Student: A leucine on one of the target's helices sits under a cluster of hydrophobic antibody side chains. The target is the archaeal large ribosomal subunit protein eL18, and the binder is an antibody Fv.

Target sequence: MQHRAPTNPELADTIGFLKRKGRQTQTPLWTAVADYLGKSRRSRVVLNLGQVSRHASEGDTVVVPGKVLSSGDPAPKLTIAAFKFSPRALLKVEKAGGRCIPISRLVEENPSGTKVKLLR

Starting Fv: VH: QVQLVQSGAEVKKPGSSVKVSCKASGYNFNFYTISWVRQAPGQGLEWMGRIFIIFEVTNYAQKFQGRVTITADKSTSTAYMELSSLRSEDTAVYYCARISDFWDFRYGMDYWGQGTTVTVSS VL: QSVLTQPPSASGTPGQRVTISCSGSSSNIESSSVNWYQQLPGTAPKLLIYDNNKRPRGVPDRFSGSKSGTSASLAISGLQSEDEADYYCAALDDSLEAWVFGGGIKLTVL

Co-folded model of the target and the binder:
Amino acid sequence: MQHRAPTNPELADTIGFLKRKGRQTQTPLWTAVADYLGKSRRSRVVLNLGQVSRHASEGDTVVVPGKVLSSGDPAPKLTIAAFKFSPRALLKVEKAGGRCIPISRLVEENPSGTKVKLLR
Amino acid sequence: QVQLVQSGAEVKKPGSSVKVSCKASGYNFNFYTISWVRQAPGQGLEWMGRIFIIFEVTNYAQKFQGRVTITADKSTSTAYMELSSLRSEDTAVYYCARISDFWDFRYGMDYWGQGTTVTVSS
Amino acid sequence: QSVLTQPPSASGTPGQRVTISCSGSSSNIESSSVNWYQQLPGTAPKLLIYDNNKRPRGVPDRFSGSKSGTSASLAISGLQSEDEADYYCAALDDSLEAWVFGGGIKLTVL
Repeated sequence: MQHRAPTNPELADTIGFLKRKGRQTQTPLWTAVADYLGKSRRSRVVLNLGQVSRHASEGDTVVVPGKVLSSGDPAPKLTIAAFKFSPRALLKVEKAGGRCIPISRLVEENPSGTKVKLLR
Repeated sequence: QVQLVQSGAEVKKPGSSVKVSCKASGYNFNFYTISWVRQAPGQGLEWMGRIFIIFEVTNYAQKFQGRVTITADKSTSTAYMELSSLRSEDTAVYYCARISDFWDFRYGMDYWGQGTTVTVSS
Repeated sequence: QSVLTQPPSASGTPGQRVTISCSGSSSNIESSSVNWYQQLPGTAPKLLIYDNNKRPRGVPDRFSGSKSGTSASLAISGLQSEDEADYYCAALDDSLEAWVFGGGIKLTVL
């Protein structure tokens, strides 16, 4: 059964970008992120900062193919790429010396996905 | 060149609302944060709130919570700040400002609009 | 009043070094990056220092920032008449969940 195209234009653009970059750079990580983002709304990834931090160390770069919520504390100096962040999640990551970026920006900064942890 | 061009001066009565626009050019509007800062006559700078454009997430100073609404129109690269239930102490110059690097929260407001004077008088 | 405290004024003569202070708390200056803004009369503020001690492109190296504990400082060496302005410190406050400014300090160049 074919995946339905997402109704959110920004989500659709992100998925298309990731699939193109995954093919161009031979980077399965970007294809995997695109596949997670393309799932139905109820199956999309939602992680709290505490969940992210259980799988990340100070200074790590992680990609969450979905939304990051604010429960728990982030490890220090994380780079977290996601499609959405809650307001408090953005503030907590900022306070911890980290940064929150769009997934497309992570791909631009690190096309090969070196040392990027996919969290789902 | 990066520019933030704000709407013109406003004179308002107490109890009304004002909506100030801030049109951005010369950079990728969606990848940056816009803050709103005001300055009453003879006073210091006061941060009102910000919007993370691409995430559509807002963060307001507690003093303005419930009276301020910050929005953005990605298609026109324009941010807006609306302040309701105006009082005479809301008389100020209102600035929009861009945060210099969306990806690194350590950066400050590197480009500012020219300011919009809002006068609240009866 | 202002969450961050600055003296209301300072003065110096051309060629001198002046230091402008900013006091805060563990919820702001100690835990987050400090920015400094210069505001010339009748103009919008200009970013002068970010991330405690870094200068944006175009800001002369005679401007320097530092931070220790809950306090931050802006130093201006080789003072010039065009440095006459208001100076504001700013930081993120984690208990207020907001950016906070100092009350501003008027620097007069005599």

What surrounds that leucine?

Tutor: That is target L90. I call the antibody's heavy and light chains HC and LC, and numbering runs sequentially along each chain, not by an antibody scheme. HC F52, F55 and V57, all in CDR-H2, meet the leucine. CDR-H3 lies against the target stretch from R99 to R105, while CDR-L3 meets target L91, E94 and K95 on the same helix as L90. All the structures and outcomes here come from computation, and none has been checked in the laboratory.

Student: What does HC F105->D do?

Tutor: This candidate is a far poorer predicted binder than the starting design. In CDR-H3, the phenylalanine rests against target E94, R99 and C100. With aspartate, the antibody has no reliable placement, so I cannot describe new contacts. Plausibly, it is costly to lose a broad nonpolar ring and put a negative charge near target E94.

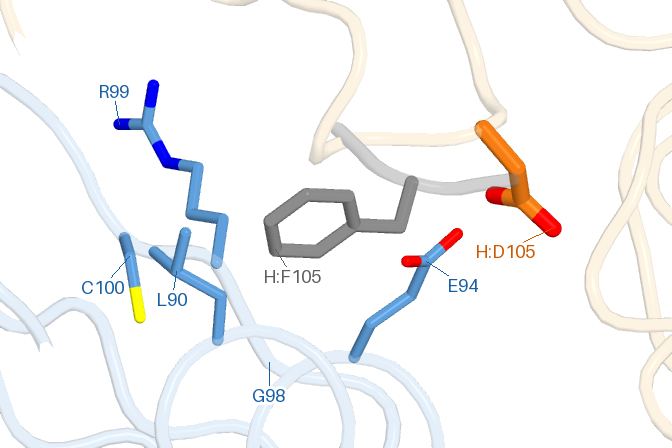
HC F105->D, with the old side chain in gray, the new one in orange and target residues including E94, R99 and C100 in blue. Only one of the repeated predictions is pictured each time, with dashes for its possible hydrogen bonds; the description keeps to bonds found in a majority of the models.

Student: And the longer acid, HC F105->E?

Tutor: It also underperforms in silico by a wide margin, and its binding mode is uncertain. An extra methylene apparently cannot replace the ring's packing. Although target R99 offers a positive charge nearby, neither acid seems to profit from it.

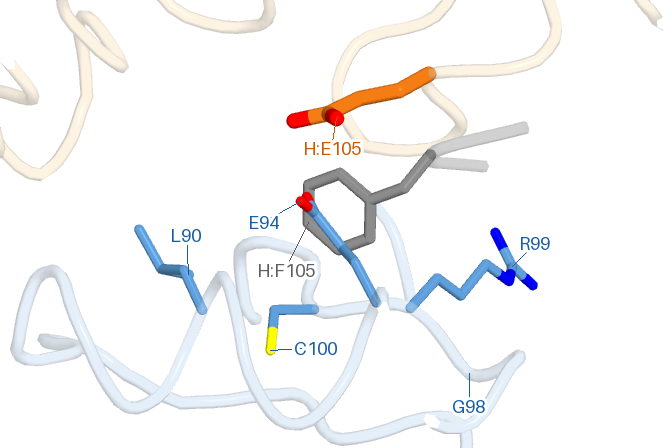
HC F105->E beside target E94, R99 and C100.

Student: What about LC E97->G?

Tutor: The predicted effect is negative. This CDR-L3 glutamate lies against target L91, a reminder that a charged side chain also has carbons to pack with. Glycine removes those and may loosen the loop, though the modelled complex is too uncertain to confirm that. The starting design remains the parent, meaning the best design so far, on which each mutation is made.

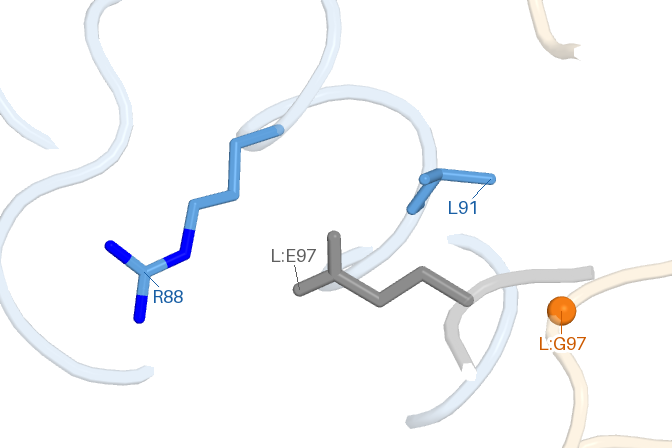
LC E97->G with target R88 and L91.

Student: How does HC F102->S fare?

Tutor: It is predicted to bind far better and becomes the parent. The CDR-H3 phenylalanine leans on target P102, whereas serine only grazes target R105. Elsewhere, HC F31 gains contact with target R105 and HC F55 with target K84, while HC F105 leaves target R99 and C100. Since serine touches so little, I infer that removing the bulky ring lets the neighboring loops settle differently. A residue can make a contact and still hinder the overall fit.

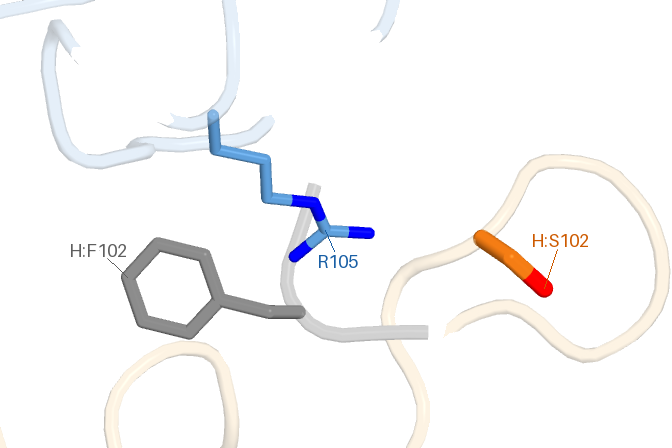
HC F102->S near target R105, with the old binder laid onto the new pose.

Student: With that serine in place, what does LC E97->D give?

Tutor: The candidate comes out behind in the prediction. In this parent, the glutamate forms a salt bridge with target R88 and touches target L91. Aspartate, one methylene shorter, pairs with target K95 instead. The charge is the same, so reach probably matters, which would also fit the glycine result. Glutamate stays.

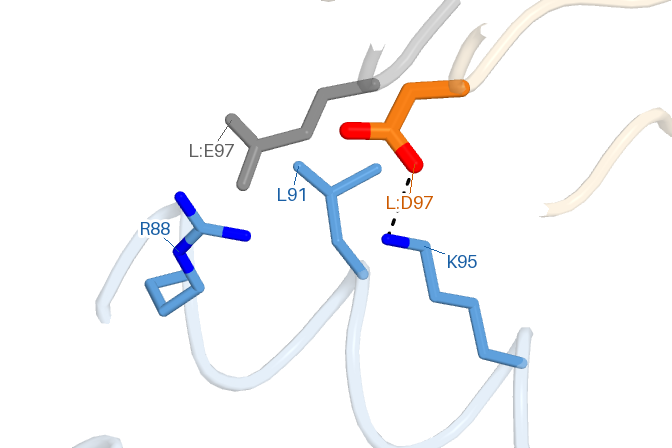
LC E97->D among target R88, L91 and K95.

Student: What happens with HC F55->M?

Tutor: The predicted effect is strongly negative. The phenylalanine nestles among target F83, K84, F85, L90, I101 and P102, a largely hydrophobic patch. Methionine is hydrophobic too, but it yields no dependable arrangement of the complex. The patch probably suits a flat, rigid ring better than a narrow, flexible chain.

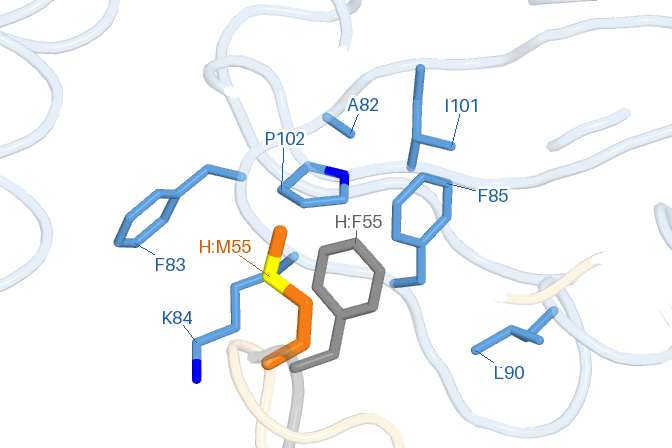
HC F55->M at the patch including target F83, F85, L90, I101 and P102.

Student: And HC F31->W, in CDR-H1?

Tutor: It comes out about level in the prediction, so the parent keeps phenylalanine. Either ring lies against target P102, R105 and E108, and both residues make a backbone hydrogen bond to target R105. LC L92 picks up target L91, with no evident benefit. The smaller ring seems to cover this surface adequately already.

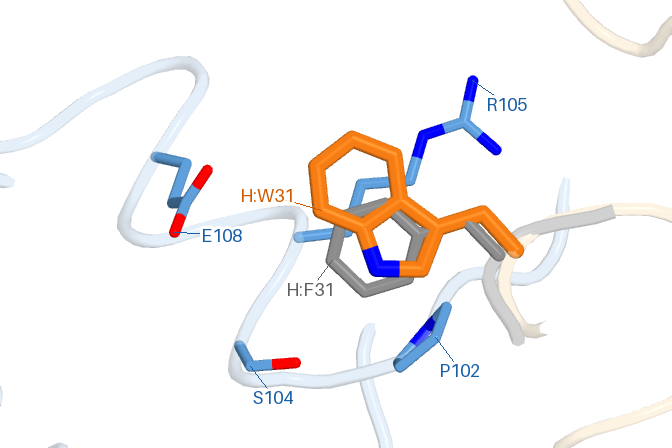
HC F31->W alongside target P102, S104, R105 and E108.

Student: How about HC V57->L?

Tutor: That candidate is predicted to bind much worse. Valine sits against P87 and L90 on the target helix, and with leucine no trustworthy pose emerges. Leucine is longer and branches farther from the backbone, so it may crowd a space that valine fits.

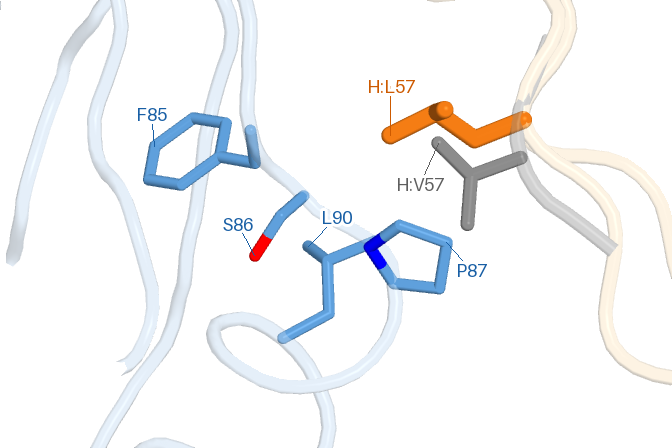
HC V57->L facing target F85, P87 and L90.

Student: What does HC V57->G do at the same position?

Tutor: It falls far behind in the prediction too, again without a well-defined complex. Glycine has no side chain to cover target P87 and L90, and it makes the backbone more flexible. Together, the two mutations suggest a narrow size preference here, and valine is retained.

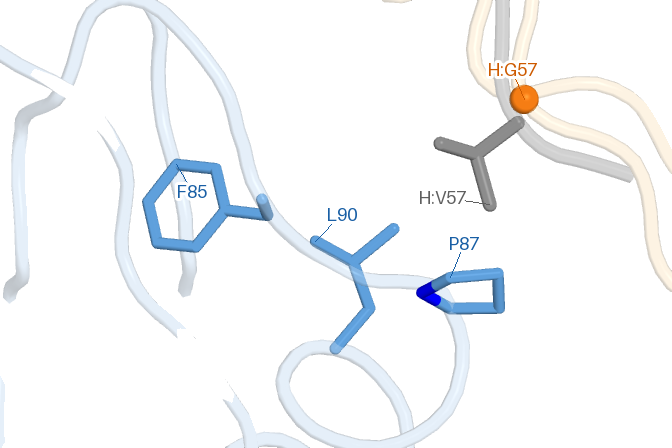
HC V57->G near target F85, P87 and L90, with the variant laid onto the parent's pose.

Student: What is the result for HC F52->W?

Tutor: It outperforms the parent in silico and is carried forward. Both rings contact target L90, and tryptophan's larger face may cover it more fully. Meanwhile LC E97 leaves target L91 and gains a salt bridge with target K95. Aspartate at LC 97 pairs with that lysine in a poorer predicted binder, so I would not credit the salt bridge alone.

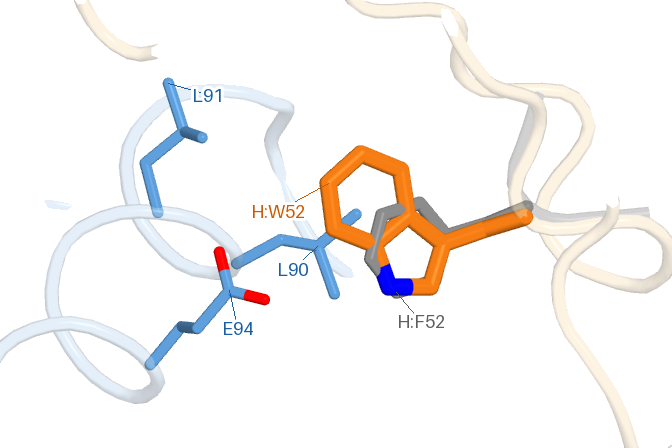
HC F52->W next to target L90, L91 and E94.

Student: And HC W103->P, in CDR-H3?

Tutor: This is a better predicted binder, and it becomes the parent. The tryptophan by now rests only on target R99, and proline keeps that contact. The additions come from nearby HC D101, which settles against target R99 and makes a backbone hydrogen bond to target R105. Proline is smaller and restricts the backbone, and either property could help position its neighbor.

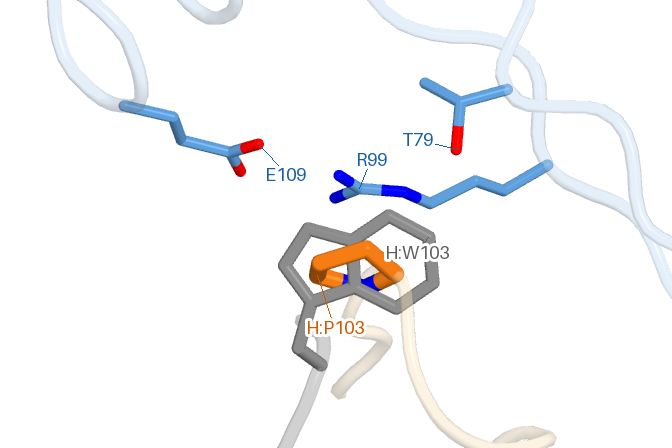
HC W103->P with target T79, R99 and E109.

Student: What comes of HC Y107->R?

Tutor: Predicted binding is essentially unchanged, and tyrosine stays. Both side chains at this CDR-H3 position hydrogen-bond to the backbone of target G98. Tyrosine also lies against target E94, whereas arginine lies against target R99. That looks like an even trade around a preserved hydrogen bond.

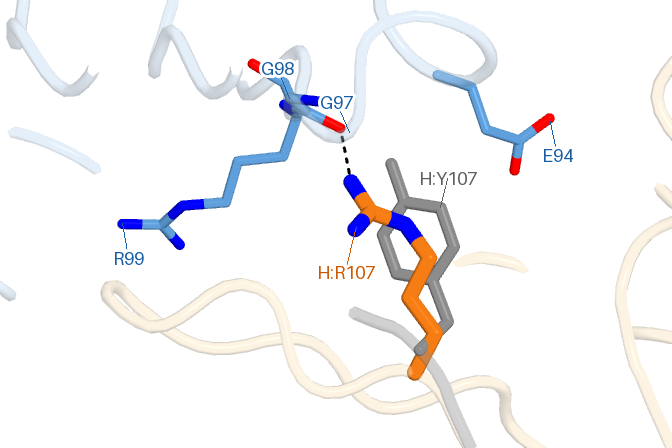
HC Y107->R beside target E94, G98 and R99.

Student: How does HC N59->I compare?

Tutor: It underperforms the parent in silico and is not kept. The CDR-H2 asparagine only brushes target L91, and isoleucine makes fuller contact with it. HC F31 also gains target P102, HC F55 gains target F83, and LC D94 forms a salt bridge with target K95. However, HC D101 loses its backbone hydrogen bond to target R105, and LC L92 comes off target E94. Those losses may outweigh the gains, but the contacts alone do not settle why.

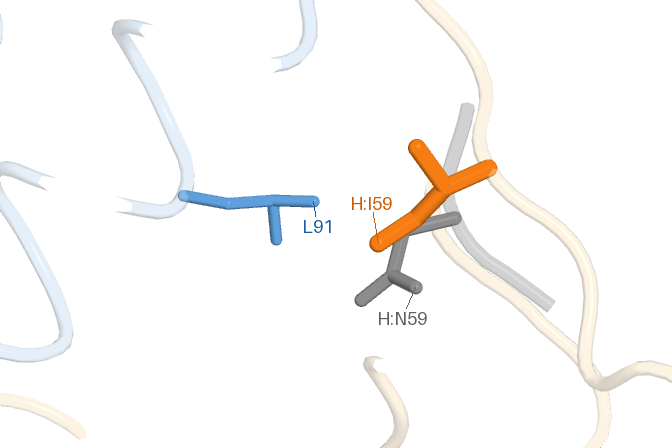
HC N59->I and target L91.

Student: What about LC S32->Q?

Tutor: It comes out ahead in the prediction and replaces the parent. This CDR-L1 serine has no lasting contact with the target, while glutamine hydrogen-bonds to the backbone of target K95. LC D94 gains a backbone hydrogen bond to the same lysine, and HC R106 moves against target R99, despite their like charges. Glutamine's length probably lets it bridge a gap that serine cannot.

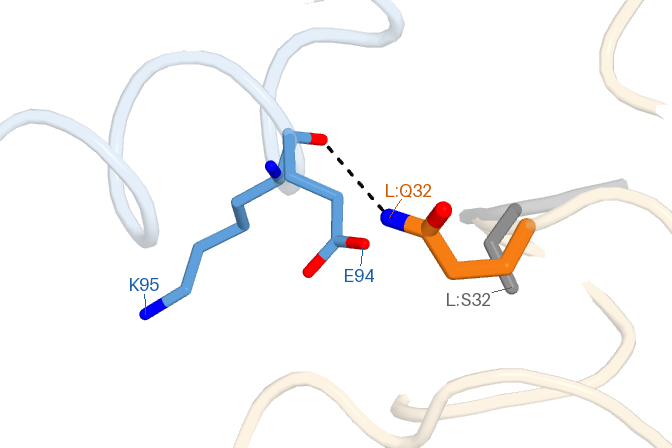
LC S32->Q near target E94 and K95.

Student: Which design is best overall?

Tutor: It is the one carrying HC F52->W/F102->S/W103->P and LC S32->Q. It is predicted to bind far better than the starting design, and its interface is modelled with confidence.

Final Fv: VH: QVQLVQSGAEVKKPGSSVKVSCKASGYNFNFYTISWVRQAPGQGLEWMGRIWIIFEVTNYAQKFQGRVTITADKSTSTAYMELSSLRSEDTAVYYCARISDSPDFRYGMDYWGQGTTVTVSS VL: QSVLTQPPSASGTPGQRVTISCSGSSSNIESQSVNWYQQLPGTAPKLLIYDNNKRPRGVPDRFSGSKSGTSASLAISGLQSEDEADYYCAALDDSLEAWVFGGGIKLTVL

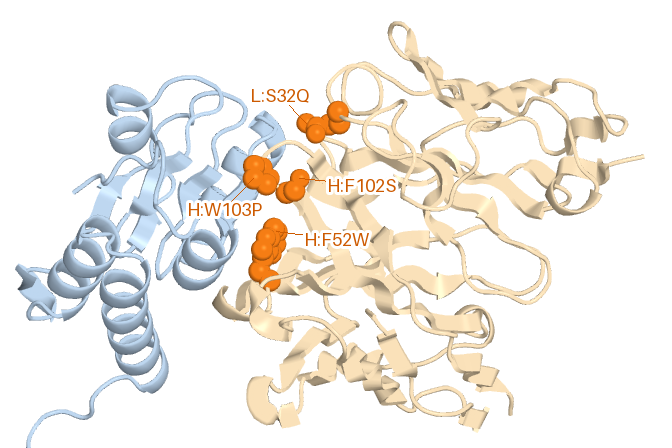
The whole final complex, with the target in pale blue, the binder in pale orange and the side chains that differ from the start as orange spheres.

Student: So what does this target want from a binder?

Tutor: The predictions favor a closely fitted hydrophobic cluster around target L90: tryptophan at HC 52, phenylalanine at HC 55 reaching toward target F85, I101 and P102, and compact valine at HC 57 beside target P87. An aromatic ring at HC 31, either phenylalanine or tryptophan, covers the surface around target R105. In CDR-H3, they favor serine at HC 102 and proline at HC 103 over large rings, with HC D101 pairing with target R99 and R105.

Polar contacts surround this core in the final model. HC R50 pairs with target E94 and HC K74 with target E10, though no candidate tests either pair. Near target K95, the predictions prefer side chains with reach, namely glutamine at LC 32 and glutamate at LC 97. They disfavor acids at HC 105, methionine at HC 55, leucine or glycine at HC 57, isoleucine at HC 59, and shortening LC 97 to aspartate or glycine.